The target is a bacterial protein annotated as a peroxiredoxin. Its binding site combines a methionine-rich helical surface with a neighbouring loop.

Target sequence: MTEKMAMVVSTNEIDKLITIFNLALGGASMGMEVILFFSFHGLELLKKDKSGDSYQKPDRSLEKMMAHPKFPSIDQMVIMCKEMGVKFIACSQSMEFMGLTREDLLPVVDRVAGVATFLADAGDAKINLML

The starting design is a 72-residue minibinder: SSIEEQIRGARRVVRRLEREADPEDAREAREEFREDMRDAEDLSPEDRAFFALMRLYKTAARLKRAIRRQRQ

Predicted structure:
């Protein structure tokens, strides 16, 4: 039986996003089914048109490492997750509050679904995290 | 350490994917990783470990894409 990891992503803080993607990539590399459910500030990552203030500034030490030319950007980490089979779900309720449609979101988004669908999918997950 | 365990796990995944990919794609992915790690020699040991982990995940993603292009 494939172990499942489910994470609710409601933040645009860079240091938290790096933690989230490290866990997602780690879980996927271990053979887990990984599902990310994006709501509110987390949905900012999935928009095609991101404003310059879409992310909160990381702390100083993390900022230096992220400036290194070969360190993956947040956008590259999203692509890495997709290549590893991580599922990206956009919260339909959050989209409604934010005035977004599926056309406003990047192709990497696998589903638009509500909280009830997410809870049904995540109910038997071995690992459940909210960040 | 916990980061070293994650690195060992990521390396295991990369080695598995290298066996599935065409030899040329596997060689190119290994060369890219080596170049990336040479570019990171100025980082502290702790920062370099996390950098290496992220580069291993990027290498794994690159290999998965290459394998998909091969089609079975």
């Amino acid at each position: 039986m494939t172990e499942k990891m489910a994470m609710v992503v409601s933040t645009n803080e860079i240091d938290k996003l790096i933690t989230i993607f490290n866990l997602a990539l780690g879980g996927a590399s271990m053979g887990m089914e990984v599902i990310l459910f994006f709501s509110f500030h987390g949905l900012e990552l999935l928009k095609k048109d991101k404003s310059g203030d879409s992310y909160q500034k990381p702390d100083r030490s993390l900022e230096k490492m992220m400036a290194h030319p070969k360190f993956p950007s947040i956008d590259q980490m999203v692509i890495m997750c997709k290549e590893m089979g991580v599922k990206f779900i956009a919260c339909s309720q959050s989209m409604e509050f934010m005035g977004l449609t599926r056309e406003d979101l990047l192709p990497v988004v696998d589903r638009v679904a509500g909280v009830a669908t997410f809870l049904a999918d995540a109910g038997d997950a071995k690992i459940n995290l909210m960040l | 350490s916990s980061i070293e365990e994650q690195i060992r796990g990521a390396r295991r995944v990369v080695r598995r994917l290298e066996r599935e990919a065409d030899p040329e794609d596997a060689r190119e992915a290994r060369e890219e990783f080596r170049e990336d790690m040479r570019d990171a020699e100025d980082l502290s040991p702790e920062d370099r470990a996390f950098f290496a982990l992220m580069r291993l995940y990027k290498t794994a993603a690159r290999l998965k894409r290459a394998i998909r292009r091969q089609r079975q």

The binder's third helix lies across the site, meeting target helix residues such as N22, L25, G26, M80 and M84, and loop residues H68, K70, F71 and P72. All structures and binding effects here are computed estimates that would need experimental confirmation. Each candidate makes one change to the current lead, initially the starting design.

Is the F51L candidate a stronger or weaker binder than the starting design?

Prediction: Stronger. On the third helix, leucine keeps phenylalanine's contacts with target H68, K70 and F71, and binder L43 now also meets H68. A smaller hydrophobic side chain may let the target loop settle more closely. F51L is carried forward.

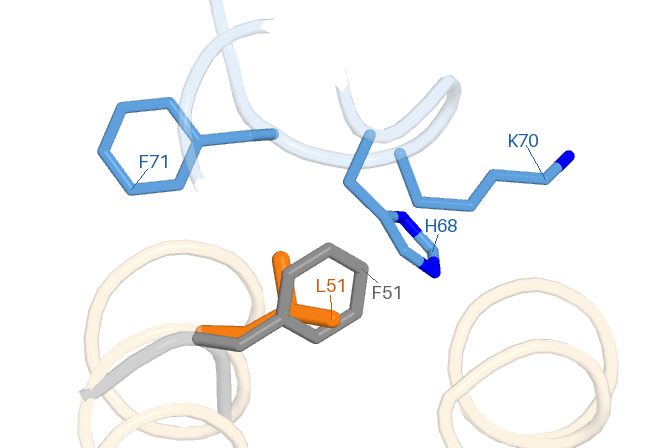
F51L beside target H68, K70 and F71, with the old side chain gray, the new one orange and the target blue. Only one of the repeated predictions is pictured each time, with dashes for its possible hydrogen bonds; the text counts only contacts that most of the models share.

Following K64A, how does the binder compare with the current lead?

Prediction: It binds comparably. The third-helix lysine rests against target M84, whereas alanine only grazes E83 and M84, and binder R68 gains packing against E83. The lysine seems dispensable, but the lead stays unchanged.

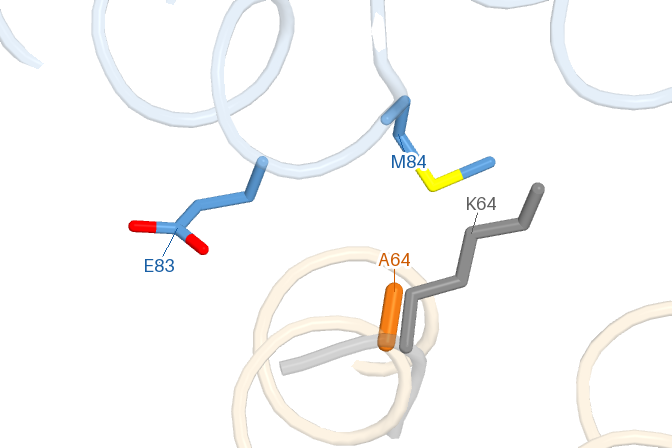
K64A with target E83 and M84.

Does A40S compromise recognition of the target?

Prediction: No, recognition is essentially unaffected. Either residue in this binder loop only brushes target H68, so the added hydroxyl has little to work with. Binder R65 loses its salt bridge to target E83, at no apparent cost. The lead keeps alanine.

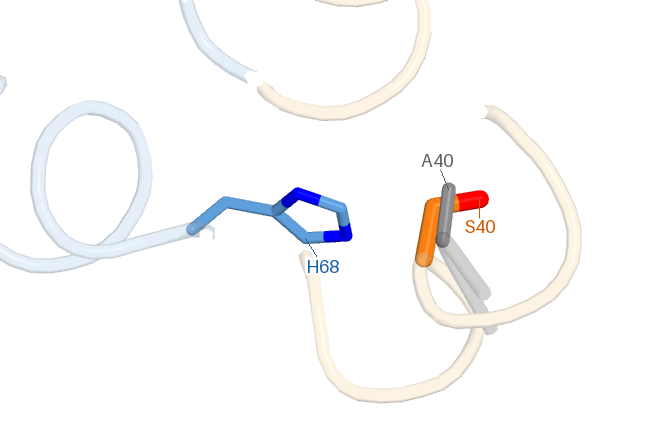
A40S near target H68.

Is binding impaired by F50N?

Prediction: Yes, impaired. The third-helix phenylalanine covers target I18, M65 and F71, while asparagine reaches only M65. Binder Q6 also loses its hydrogen bond to target N22. A small polar amide is probably a poor cover for this greasy patch, and F50 stays.

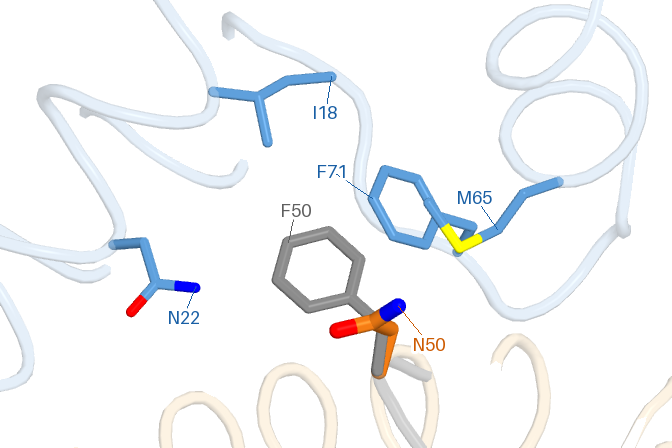
F50N with target I18, N22, M65 and F71.

Does K58R make a stronger or weaker binder than the current lead?

Prediction: Neither, it is about on par. Lysine and arginine both lean from the third helix onto target M80, which offers no charge to pair with. The change is not kept.

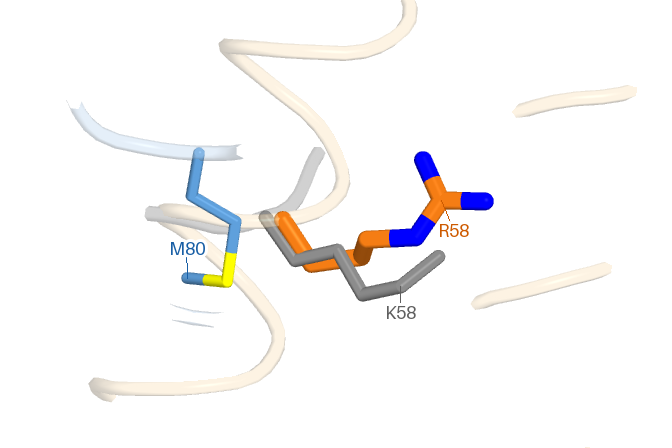
K58R beside target M80.

With K58A at the same position, how does binding compare?

Prediction: It is better than the current lead's. Alanine still contacts target M80, so the contacts alone don't explain the gain. Possibly a compact, helix-favoring residue suits this nonpolar spot better than either long, charged one. K58A joins F51L in the lead.

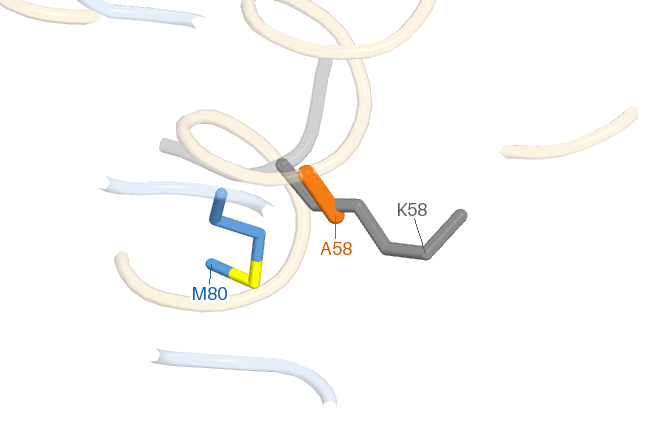
K58A beside target M80.

Does L51E compromise recognition?

Prediction: Yes, severely. Leucine nestles against target H68, K70 and F71, but with glutamate no reliable bound arrangement emerges, leaving no new contacts to read. Burying a charge beside F71 is plausibly too costly, even with K70 nearby. Leucine stays.

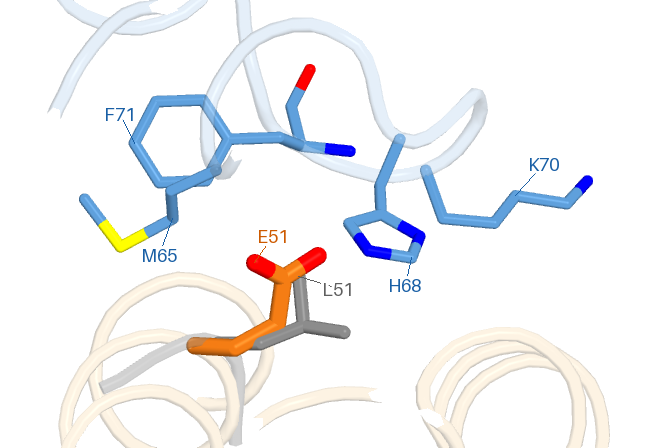
L51E with target M65, H68, K70 and F71.

Is binding impaired by R55K?

Prediction: No, it's preserved. Like arginine, lysine at this third-helix position hydrogen bonds to the backbone of target K70. Its packing shifts from K70 to P72, and binder L51 loses touch with K70. Either donor appears adequate, and the lead retains arginine.

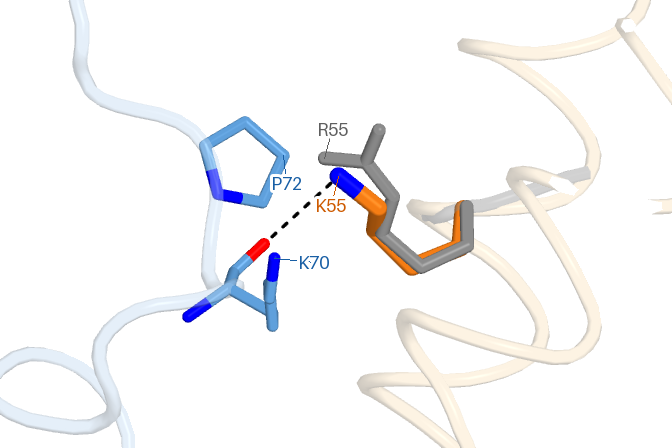
R55K with target K70 and P72.

Is the L51V candidate stronger or weaker than the current lead?

Prediction: Weaker. Valine holds on to target K70 and F71 but falls short of H68. Binder D39 gains a salt bridge to K70 and binder D42 a hydrogen bond to H68, yet these apparently cannot replace leucine's reach. The change is dropped.

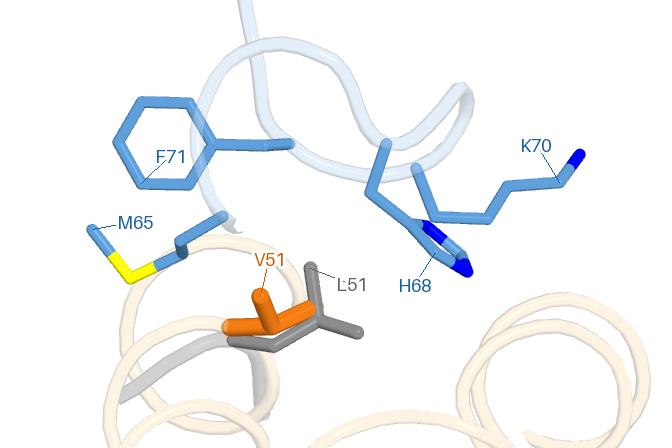
L51V with target M65, H68, K70 and F71.

Following Y57W, how does the binder fare against the current lead?

Prediction: It binds far worse. Tyrosine lies on target L25 and G26 from the third helix. Tryptophan keeps those contacts, adds S29 and hydrogen bonds to N22, so the contacts don't account for the loss. The larger ring may fit awkwardly where glycine lets the helices approach closely. Y57 stays.

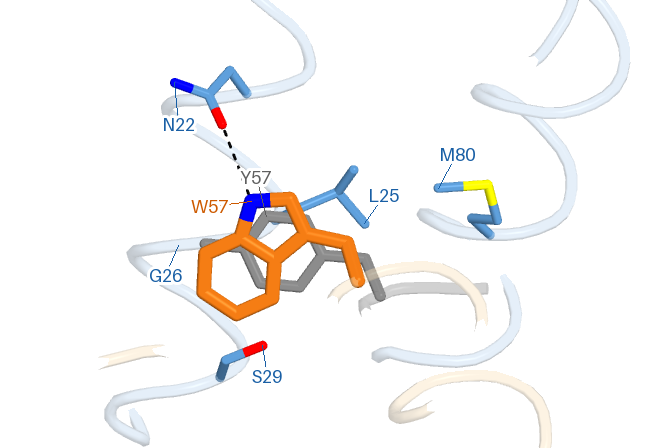
Y57W with target N22, L25, G26, S29 and M80.

Does L51A compromise recognition of the target?

Prediction: Yes, badly. Alanine gives up leucine's packing on target H68 and K70 and only skims F71. The polar links that binder D39 and D42 form in the valine candidate reappear, without rescuing it. The trend from leucine to valine to alanine suggests a hollow that needs filling, and L51 remains.

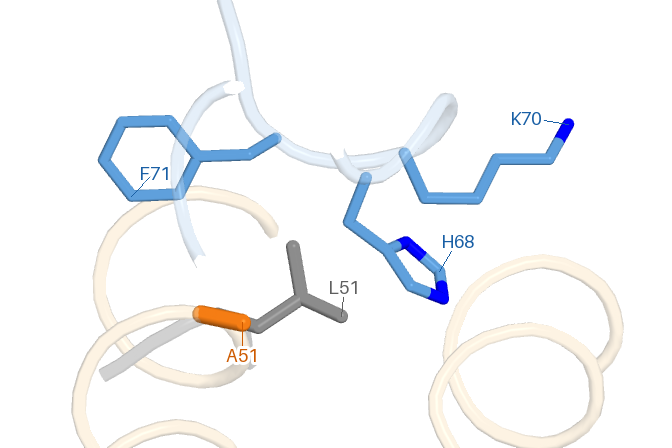
L51A with target H68, K70 and F71.

Is binding impaired by V13F?

Prediction: Not at all; it's enhanced. From the first helix, valine touches target S29, while phenylalanine spans both S29 and M84. Binder K64 loses its own contact with M84, so the ring seems to take over as a better hydrophobic partner for the methionine. V13F joins F51L and K58A in the lead.

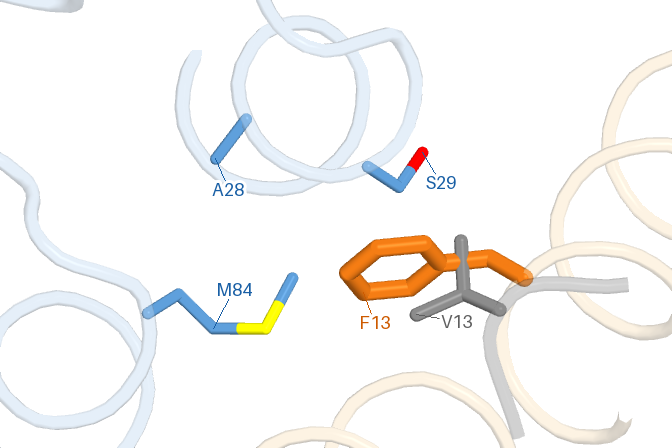
V13F with target A28, S29 and M84.

Does Y57T give a stronger or weaker binder than the current lead?

Prediction: Much weaker. Threonine keeps target L25 and picks up M80, but leaves G26 uncovered. Since tryptophan also fares poorly, this spot seems to call for a ring of about tyrosine's size and shape. The lead is unchanged.

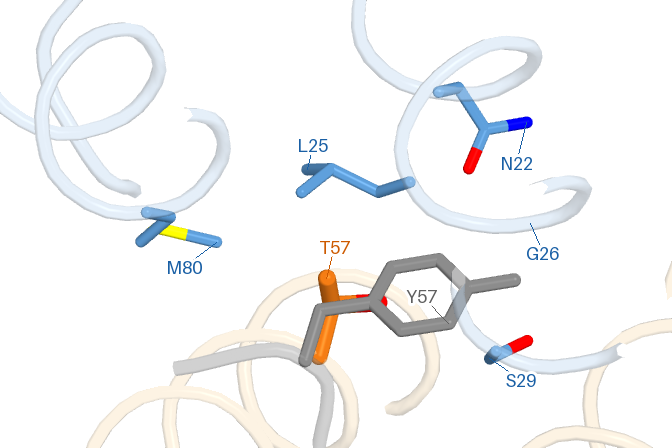
Y57T with target N22, L25, G26, S29 and M80.

After R55E, how does binding compare with the current lead's?

Prediction: It is worse. Glutamate loses arginine's hydrogen bond and packing with target K70, making only glancing contact with K70, F71 and P72. Binder L51 also slips off K70. Unlike arginine or lysine, glutamate's side chain cannot donate to a backbone carbonyl, which likely explains the drop. R55 stays.

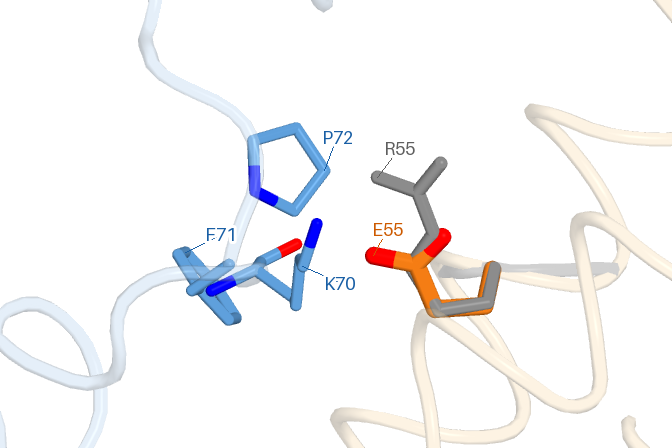
R55E with target K70, F71 and P72.

Does D42N compromise recognition?

Prediction: No, recognition is about the same. Neither residue in this binder loop makes lasting contact with the target, so the charge seems to matter little. Binder D39 does lose a backbone hydrogen bond with target H68. The change is not adopted.

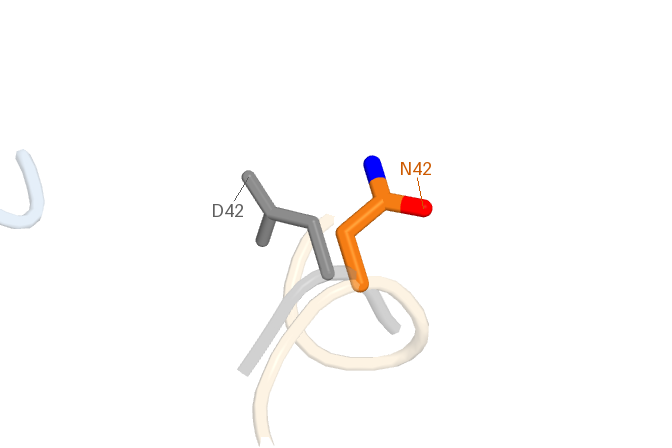
D42N, with no target residue close enough to be drawn.

Is binding impaired by A61M?

Prediction: Yes, impaired. Methionine keeps the third-helix alanine's contacts with target M80 and E83 and adds I79. Binder F50 gains target N22 and binder K64 regains M84, but Y57 comes off G26 and A58 off M80. The extra bulk may prop the helix away from its seat, and alanine stays.

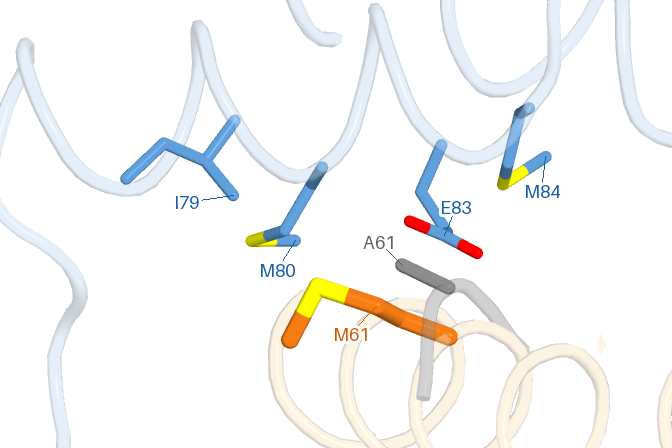
A61M with target I79, M80, E83 and M84.

Is the L53F candidate a stronger or weaker binder than the current lead?

Prediction: Far weaker. The third-helix leucine hardly reaches target N22, whereas phenylalanine presses against it. Binder Q6 loses its hydrogen bond to N22, F50 leaves target I18 and A60 leaves M84. New contacts from binder D39 to K70, M54 to M77 and K64 to M84 don't compensate, suggesting that the ring disturbs the overall fit. L53 is retained.

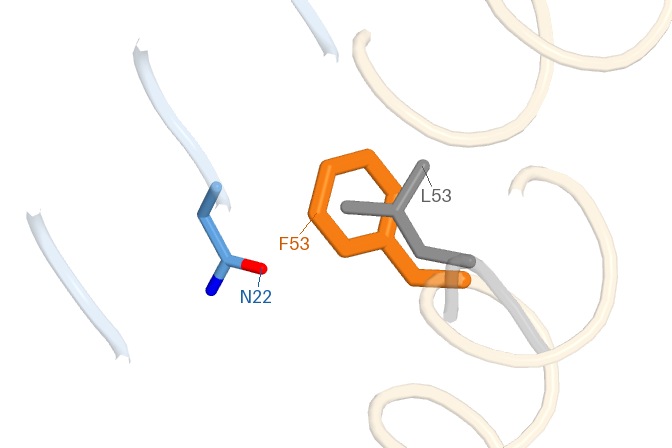
L53F beside target N22.

The best design combines F51L, K58A and V13F. It is predicted to bind far better than the starting design, with a confidently modelled interface.

Final sequence: SSIEEQIRGARRFVRRLEREADPEDAREAREEFREDMRDAEDLSPEDRAFLALMRLYATAARLKRAIRRQRQ

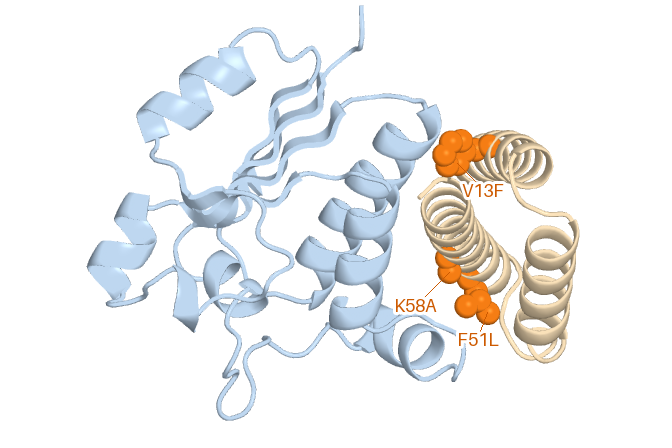
The final complex, with the target pale blue, the binder pale orange and side chains that differ from the start as orange spheres.

For this target, the predictions favor well-fitted hydrophobic side chains, mostly along the binder's third helix. That means phenylalanine at 50 over target I18 and F71, leucine at 51 against the H68, K70 and F71 loop, and tyrosine at 57 on L25 and G26. Phenylalanine at 13 extends the cover to M84, while alanine is preferred at 58 and 61, facing M80. Position 55 suits arginine or lysine, which can hydrogen bond to the K70 backbone. Binder positions 40, 42 and 64 tolerate the changes tried.

The predictions disfavor a small polar residue at 50, acidic residues at 51 or 55, and anything shorter than leucine at 51. They also argue against tryptophan or threonine at 57 and extra bulk at 53 or 61. An added contact appears to help only when the rest of the interface can stay comfortably seated.